Interviewer: The target is immunity protein 53, and the sequence below may be one domain of it.
Target: MDQALYSEVTLKYLIQNHIEFSENVDFKEDKSFECSVKSMSGNRFLWISTYDLEITIGFENSEKECDWHFHIGSSGGNNQHEELKELTKELNKILSNEQVFILENDKYIPFDKNERSAVKENKKLFVWGEI
Starting binder: SREELKEVRRDADFFAFRKGLKFEIYEEDGELRARFFDDDGDVRYEMVPTPRGYEVYKNGEIAHYIPN

This is the structural model for those sequences.
Amino acid sequence: MDQALYSEVTLKYLIQNHIEFSENVDFKEDKSFECSVKSMSGNRFLWISTYDLEITIGFENSEKECDWHFHIGSSGGNNQHEELKELTKELNKILSNEQVFILENDKYIPFDKNERSAVKENKKLFVWGEI
Amino acid sequence: SREELKEVRRDADFFAFRKGLKFEIYEEDGELRARFFDDDGDVRYEMVPTPRGYEVYKNGEIAHYIPN
Repeated sequence: MDQALYSEVTLKYLIQNHIEFSENVDFKEDKSFECSVKSMSGNRFLWISTYDLEITIGFENSEKECDWHFHIGSSGGNNQHEELKELTKELNKILSNEQVFILENDKYIPFDKNERSAVKENKKLFVWGEI
Repeated sequence: SREELKEVRRDADFFAFRKGLKFEIYEEDGELRARFFDDDGDVRYEMVPTPRGYEVYKNGEIAHYIPN
């Protein structure tokens, strides 16, 4: 698949569902793009990339130091349409404050409550609106 | 394994792309790892596997998480 076409389709779908990402789009020389939205406090950006025909999301600070990243469709999705549906679901979970993050070593890390980490330790939990 | 190498390469290539670094994959104690270096050859980061994904270290301290 052509990188430029992959990026164009992804961006169009992304902006249709999450217009806030339209403000800060940066196309790279390889025709992939990066875009981002800033957290309430400004401490983090939720970013998206189409590098190498793949959708990746993550957090980073203003110095481009990432907390985490995740590749959309890593469980066998070869269909860009299915990747885009998954992307929208993940973005909705984050932006609607459903996705929980744990703060460790100054990094916000996605926390899966299905893991049943009956954590006896004092762990700080956050949602997007609190970052 | 071949699948393990594909995963390490994908994550290492992405990280290197975003940092403007070069990388190489190597094996140590039966684990596939990656190191990231600048144009002068100075190693800036190292990516190691964990049961929950990959961790990237800078100067011996955790700098980045790549969850499964």
Every structure here, and every gain, loss or absence of effect, is computed rather than measured. The first step combines F14L and R18W, both on helix 1 of the binder. How does the pair compare with the starting design?

Designer: Together they are predicted to be damaging, so the starting design remains the incumbent. In it, F14 lies against a broad patch of the target: W47, S49, Y51, T56, H69 and H71. R18 forms salt bridges with the target's E34 and E60 and also rests on W47, although it sits near the like-charged K64. With both mutations, the model no longer places either side chain reliably. A likely reason is that tryptophan has no positive charge to offer the two glutamates, but this step cannot divide the blame between L14 and W18.

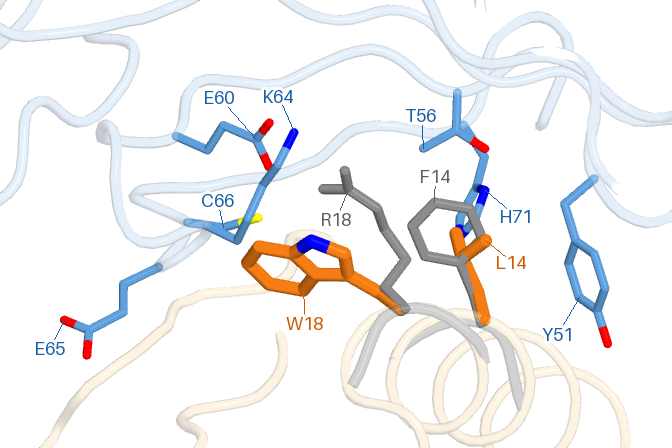
Close-up of F14L and R18W laid onto the earlier design's pose, with the old side chains gray, the new ones orange and target residues including Y51, E60, K64 and H71 blue. In every panel, a dashed line is a polar contact in that particular model; the text counts only contacts that most of the models share.

Interviewer: The next step moves to strand 5 of the binder, with H64E and P67R together.

Designer: This pair is predicted to be beneficial, and it becomes the incumbent. H64 packs against the target's C66 and H69 and hydrogen-bonds to H69. E64 keeps the C66 contact and the hydrogen bond but gives up the packing on H69. P67 makes only slight contact with W68, H69 and F70, whereas R67 pairs with H69, backbone to backbone. That fits simple chemistry, since proline has no backbone N-H to donate and arginine does. Elsewhere, the binder's R52 gains a salt bridge with the target's E115, and R10 loses its packing on H71. The two mutations arrive together, so neither can claim the gain.

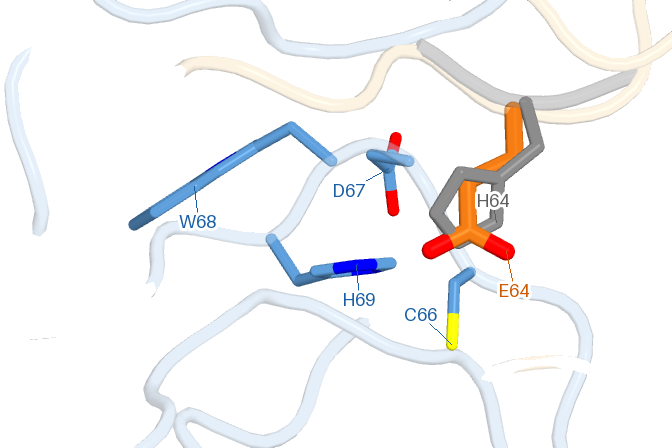
Close-up of H64E beside the target's C66, D67, W68 and H69.

Interviewer: Now R67S with N68I, at the end of strand 5 and in the loop after it.

Designer: The combination is predicted to be deleterious, and the incumbent stays. S67 still makes the backbone pairing with the target's H69, so a broken strand contact is not the explanation. N68 only grazes F70 and H71 to begin with, and I68 finds no lasting contact at all. Perhaps a greasy side chain gains little where it has nothing to pack against. The step does not show how much of the loss belongs to S67.

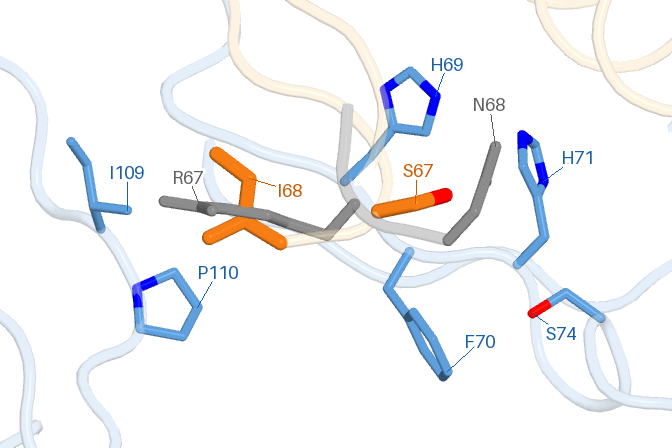
Close-up of R67S and N68I near the target's H69, F70, H71 and S74.

Interviewer: What about E64Y, which puts an aromatic residue where the incumbent has glutamate?

Designer: It is predicted to be damaging, and E64 stays. The contacts alone would not suggest this: Y64 keeps the packing on the target's C66 and the hydrogen bond to H69, and adds packing on H69. One inference is that glutamate's negative charge is worth more here than the extra aromatic contact, though no listed contact demonstrates it.

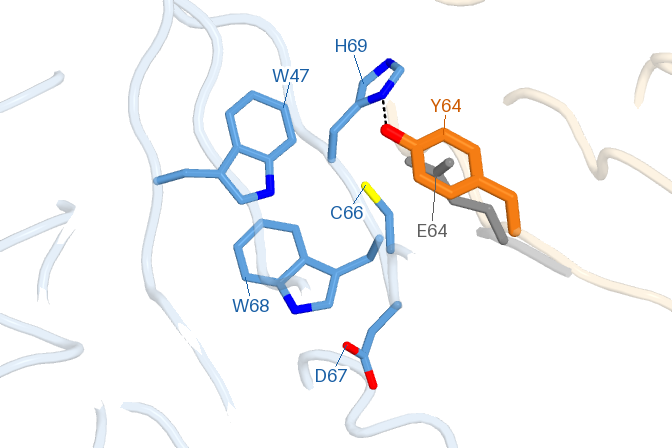
Close-up of E64Y with the target's C66, D67, W68 and H69.

Interviewer: Back to helix 1 for D13I. The aspartate is charged and the isoleucine is not.

Designer: D13I is predicted to be strongly damaging, so the incumbent is unchanged. D13 hydrogen-bonds to the target's Y51 and packs against it, despite lying close to the like-charged D52. I13 has no reliable placement in the model. Isoleucine's side chain cannot hydrogen-bond, which probably matters more than any relief from the nearby negative charge.

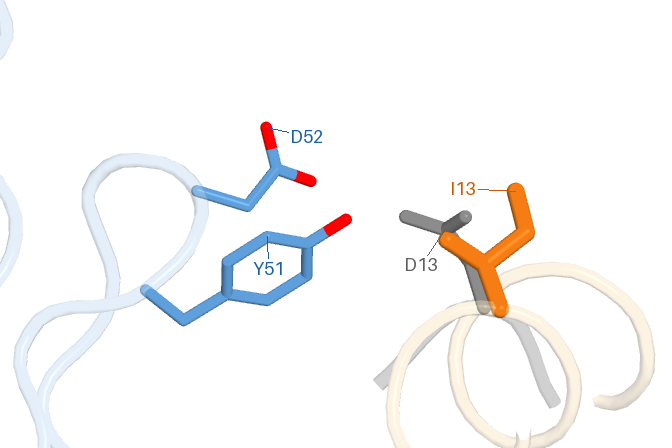
Close-up of D13I beside the target's Y51 and D52.

Interviewer: The following step pairs F14A on the helix with R67W on strand 5.

Designer: The pair is predicted to be highly deleterious, and the incumbent holds. F14 still covers its patch of W47, S49, Y51, T56, H69 and H71 on the target, while R67 pairs with H69 through the backbone. Neither A14 nor W67 is placed with confidence. Alanine is far too small to fill the space of a phenylalanine, which is a plausible part of the problem, but the share due to W67 is unknown.

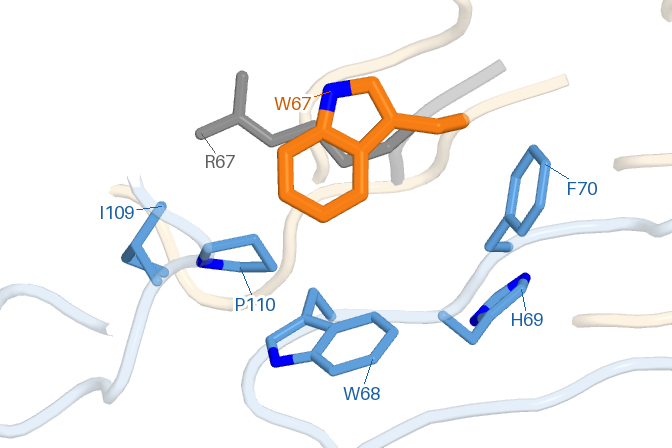
Close-up of R67W near the target's W68, H69, F70, I109 and P110.

Interviewer: F14Y alone is a smaller change: the ring remains and a hydroxyl is added.

Designer: Even so, it is predicted to be severely damaging, and F14 stays in the incumbent. The phenylalanine's contacts with W47, S49, Y51, T56, H69 and H71 give way to a model with no dependable position for Y14. The likeliest reading is that this closely packed site has no good place for the added polar group.

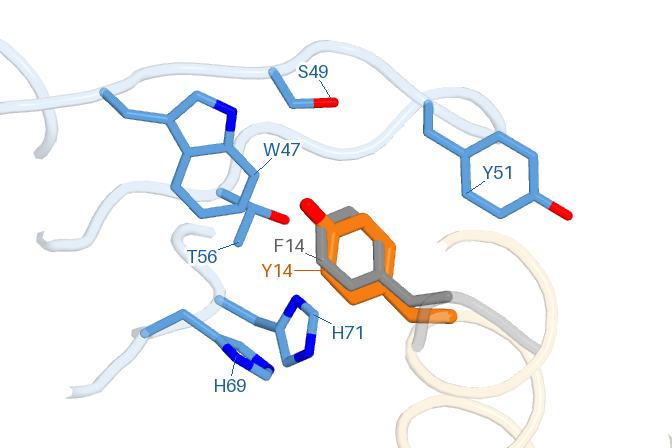
Close-up of F14Y among the target's W47, S49, Y51, T56, H69 and H71.

Interviewer: And F14L by itself, now without R18W?

Designer: It is predicted to be damaging, though less drastically than F14Y, and the incumbent carries on. This time the model does place the side chain, and the loss is visible: L14 touches only Y51 and T56 of the six target residues that F14 reaches. R10 regains packing on the target's H71, which does not make up for it. Leucine is hydrophobic too, so the shortfall probably lies in its smaller size and missing ring. The result also shows that F14L is harmful in the predictions without help from R18W.

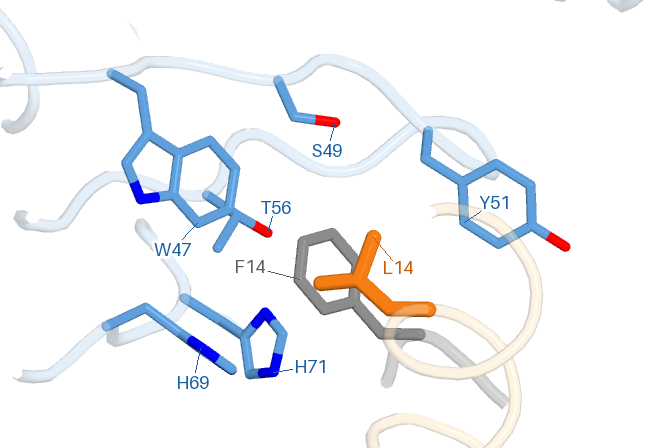
Close-up of F14L with the target's W47, S49, Y51, T56, H69 and H71.

Interviewer: Next come F14Y and F17I, two positions on the same helix.

Designer: Together they are predicted to be strongly deleterious, leaving the incumbent in place. F17 packs on the target's Y51, next to the area F14 covers, and neither Y14 nor I17 gets a trustworthy position. F14Y alone already carries a predicted loss of this order, so it could account for the result. Nothing here isolates what F17I does.

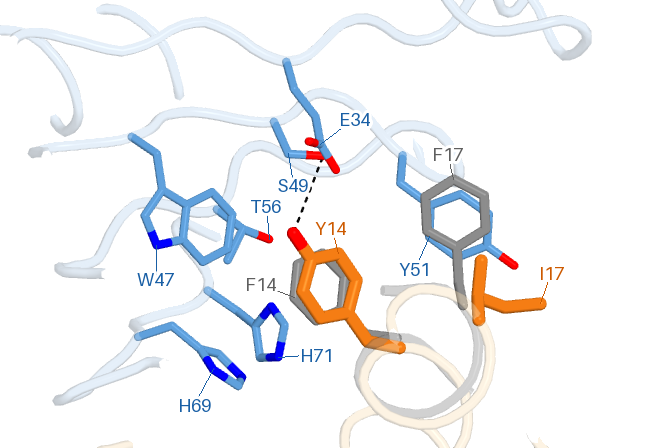
Close-up of F14Y and F17I around the target's E34, W47, Y51, T56 and H71.

Interviewer: The next step joins D13I to R18V.

Designer: That pair is predicted to be heavily damaging, and the incumbent remains. D13 loses its hydrogen bond to the target's Y51, and R18 its salt bridges with E34 and E60; the model places neither replacement securely. Valine is uncharged and cannot answer those glutamates, which probably hurts. Still, D13I is predicted to do great harm on its own, so the cost of R18V stays hidden.

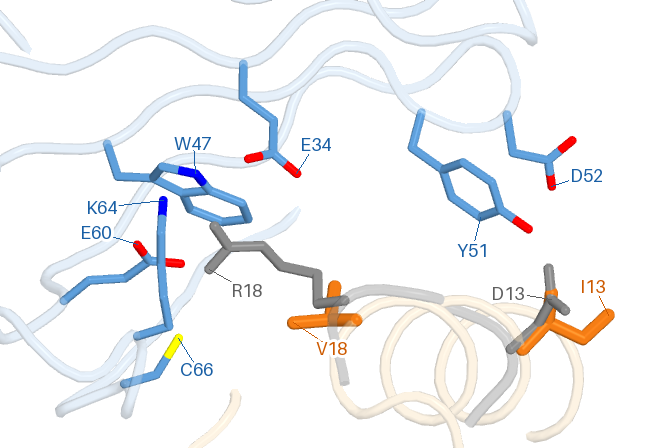
Close-up of D13I and R18V near the target's E34, W47, Y51, D52 and E60.

Interviewer: D13V tries a slightly smaller hydrophobic residue at position 13.

Designer: It is predicted to be as clearly harmful as D13I, a large loss, and D13 is retained in the incumbent. Again the hydrogen bond to the target's Y51 has no replacement, and V13 has no confident placement. With two hydrophobic residues failing alike in the predictions, the inference that this site needs a polar partner for Y51 grows stronger.

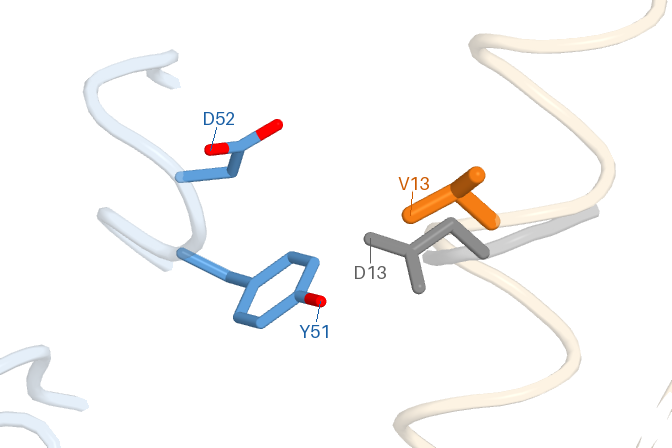
Close-up of D13V beside the target's Y51 and D52.

Interviewer: R18D reverses the charge at position 18, with nothing else altered.

Designer: R18D is predicted to be extremely damaging, so the incumbent keeps its arginine. R18 bridges the target's E34 and E60 while lying on W47. An aspartate would bring negative charge towards two glutamates, and repulsion is the natural inference. The model finds no reliable position for D18.

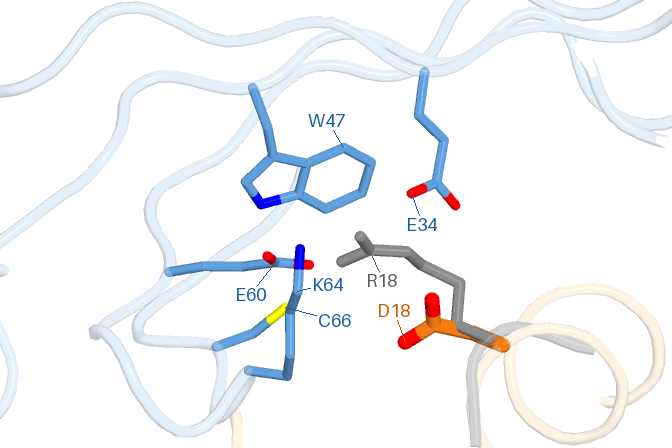
Close-up of R18D with the target's E34, W47, E60 and K64.

Interviewer: R67K keeps the positive charge on strand 5. How does it fare?

Designer: It is predicted to be deleterious, and R67 stays. K67 retains the backbone pairing with the target's H69 and even gains packing on F70 and P110. Elsewhere, the binder's Y65 loses a hydrogen bond to N105. On balance, the contacts do not explain why lysine comes out behind arginine.

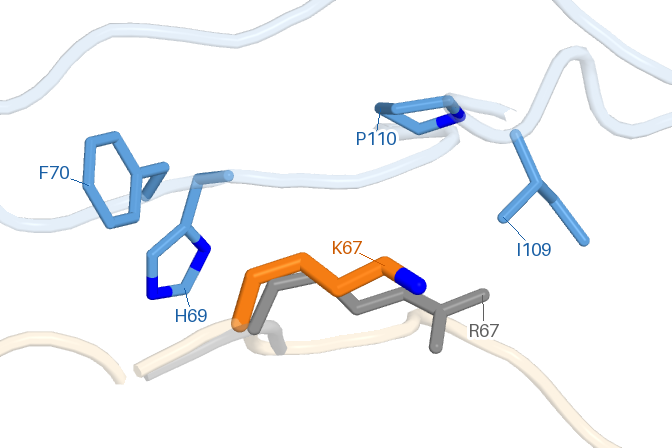
Close-up of R67K near the target's H69, F70, I109 and P110.

Interviewer: One residue back, I66W swaps a medium-sized hydrophobic residue for a very large one.

Designer: I66W is predicted to be damaging, and the incumbent does not change. Both I66 and W66 pack on the target's H69, so the differences lie around them. R52 loses its salt bridge with E115, Y65 loses packing on W68, and E64 trades its hydrogen bond to H69 for one to the backbone of C66, while also packing on E65. R10 regains contact with H71. Tryptophan's bulk may be unsettling its neighbours.

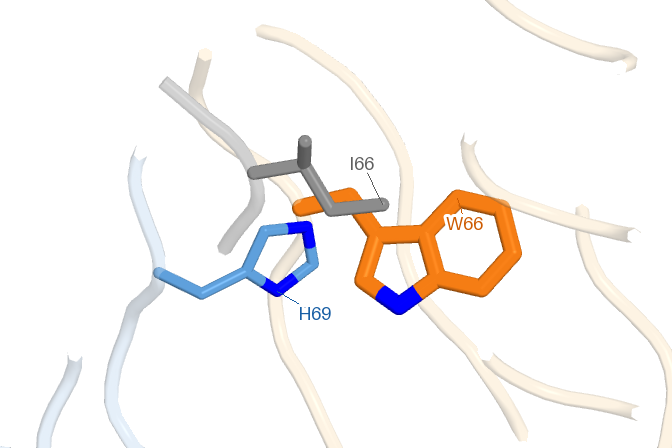
Close-up of I66W against the target's H69.

Interviewer: F17Y returns to helix 1 and adds a hydroxyl to the ring at position 17.

Designer: F17Y is predicted to be advantageous, and the design carrying it becomes the incumbent. Y17 packs on the target's Y51 just as F17 does. The other changes are small losses: D13 no longer packs on Y51, and Y65 gives up its hydrogen bond to N105. The contacts therefore do not explain the gain. Tyrosine does keep the aromatic ring, and its hydroxyl may suit a less enclosed spot than the one at position 14, but that is a guess.

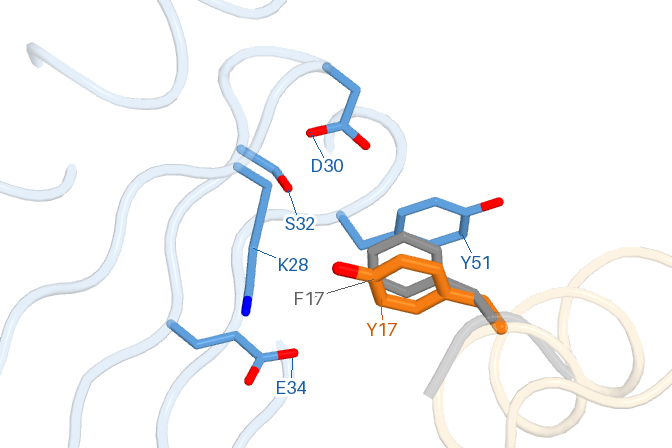
Close-up of F17Y near the target's K28, S32, E34 and Y51.

Interviewer: The next step takes R10K on helix 1 together with K22D on strand 1.

Designer: The pair is predicted to be beneficial and joins the incumbent. K10 does what R10 does, packing on the target's E54 and forming a salt bridge with it, as either positive side chain can. Position 22 has no steady contact with the target before or after the mutation. The contacts leave the improvement unexplained, and the credit cannot be split.

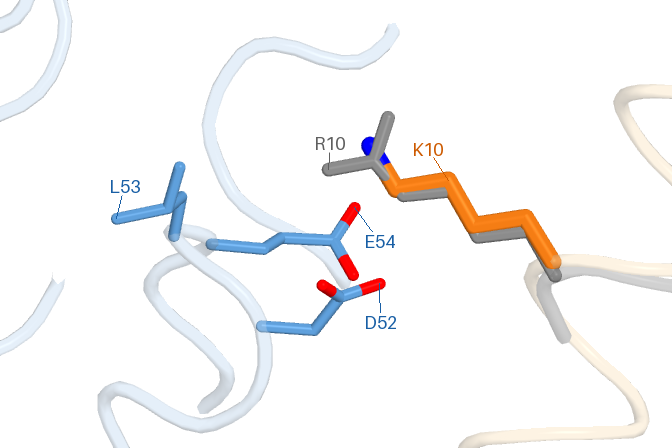
Close-up of R10K beside the target's D52, L53 and E54.

Interviewer: F14R puts a long, charged side chain at position 14.

Designer: It is predicted to be profoundly damaging, and the incumbent keeps F14. The contacts with W47, S49, Y51, T56, H69 and H71 are not replaced by any pose the model trusts. Arginine has the length but not the character: a charge is probably costly in a site that phenylalanine fills by packing.

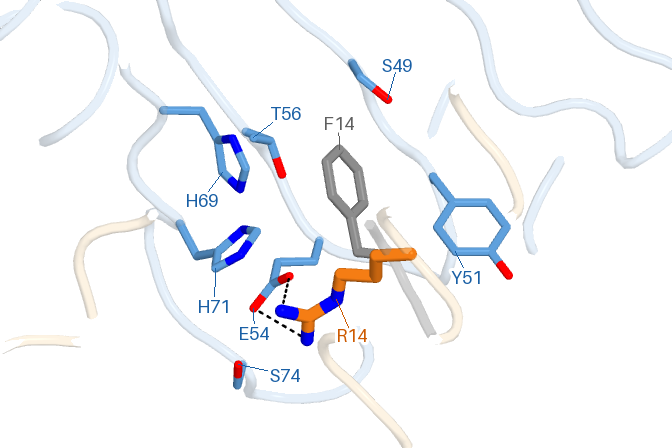
Close-up of F14R near the target's S49, Y51, E54, T56, H69 and H71.

Interviewer: Then N68R, in the loop at the binder's very end.

Designer: N68R is predicted to be advantageous, and it enters the incumbent. N68 only skims the target's F70, H71 and S74. R68 forms a salt bridge with E54 and packs on H71 and S74. K10 gives up its own salt bridge with E54 and gains a hydrogen bond to the backbone of D52. Opposite charges meeting at E54 offer a simple reason for the gain.

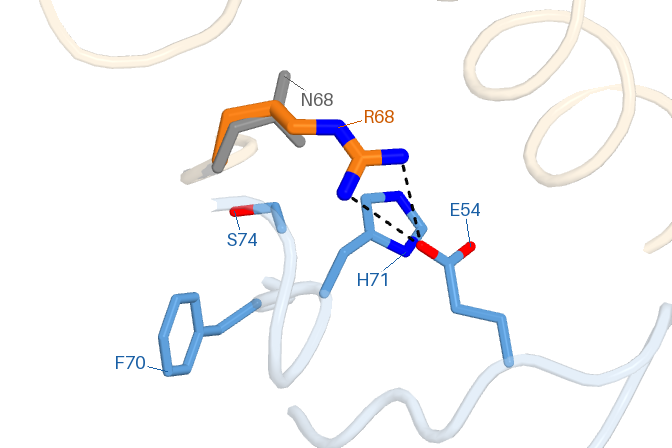
Close-up of N68R with the target's E54, F70, H71 and S74.

Interviewer: Which design stands as the overall best?

Designer: This last incumbent, which carries R10K, F17Y, K22D, H64E, P67R and N68R. It is predicted to be far better than the starting design, with a confidently modelled interface, though whether it really binds is unknown.
Final binder: SREELKEVRKDADFFAYRKGLDFEIYEEDGELRARFFDDDGDVRYEMVPTPRGYEVYKNGEIAEYIRR

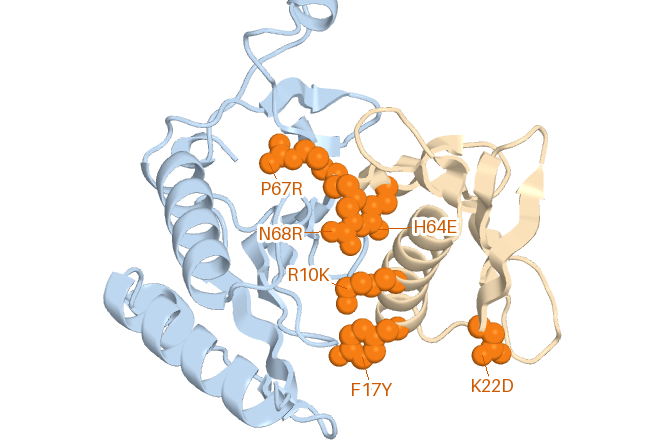
The whole final complex, with the target pale blue, the binder pale orange and the side chains that differ from the start shown as orange spheres.

Interviewer: What, then, does this target want from a binder?

Designer: The predictions favor a helix with three dependable positions. Position 14 wants phenylalanine, to fill the patch formed by the target's W47, S49, Y51, T56, H69 and H71. Leucine, tyrosine and arginine are each predicted to be harmful there on their own; alanine is tested only alongside R67W. Position 13 wants aspartate for its hydrogen bond to Y51, and both isoleucine and valine are predicted to cost a great deal. Position 18 wants a positive charge facing E34 and E60. Aspartate is clearly disfavored, while valine and tryptophan appear only in combinations.

Interviewer: And around those three?

Designer: At position 17, an aromatic residue against Y51 looks suitable, with tyrosine predicted to beat phenylalanine. At position 10, a positive residue near D52 and E54 fits, but lysine's advantage over arginine is unproven because K22D comes with it.

On strand 5, the predictions favor glutamate over tyrosine at 64, isoleucine over tryptophan at 66 and arginine over lysine at 67. The original gain from H64E and P67R remains shared. At 68, arginine is favored, reaching E54, H71 and S74.

The things to avoid are polar or undersized replacements at 14, hydrophobic ones at 13, negative charge at 18 and excess bulk at 66. Extra contacts are also a poor guide by themselves: E64Y and R67K both gain packing, yet both are predicted to be worse.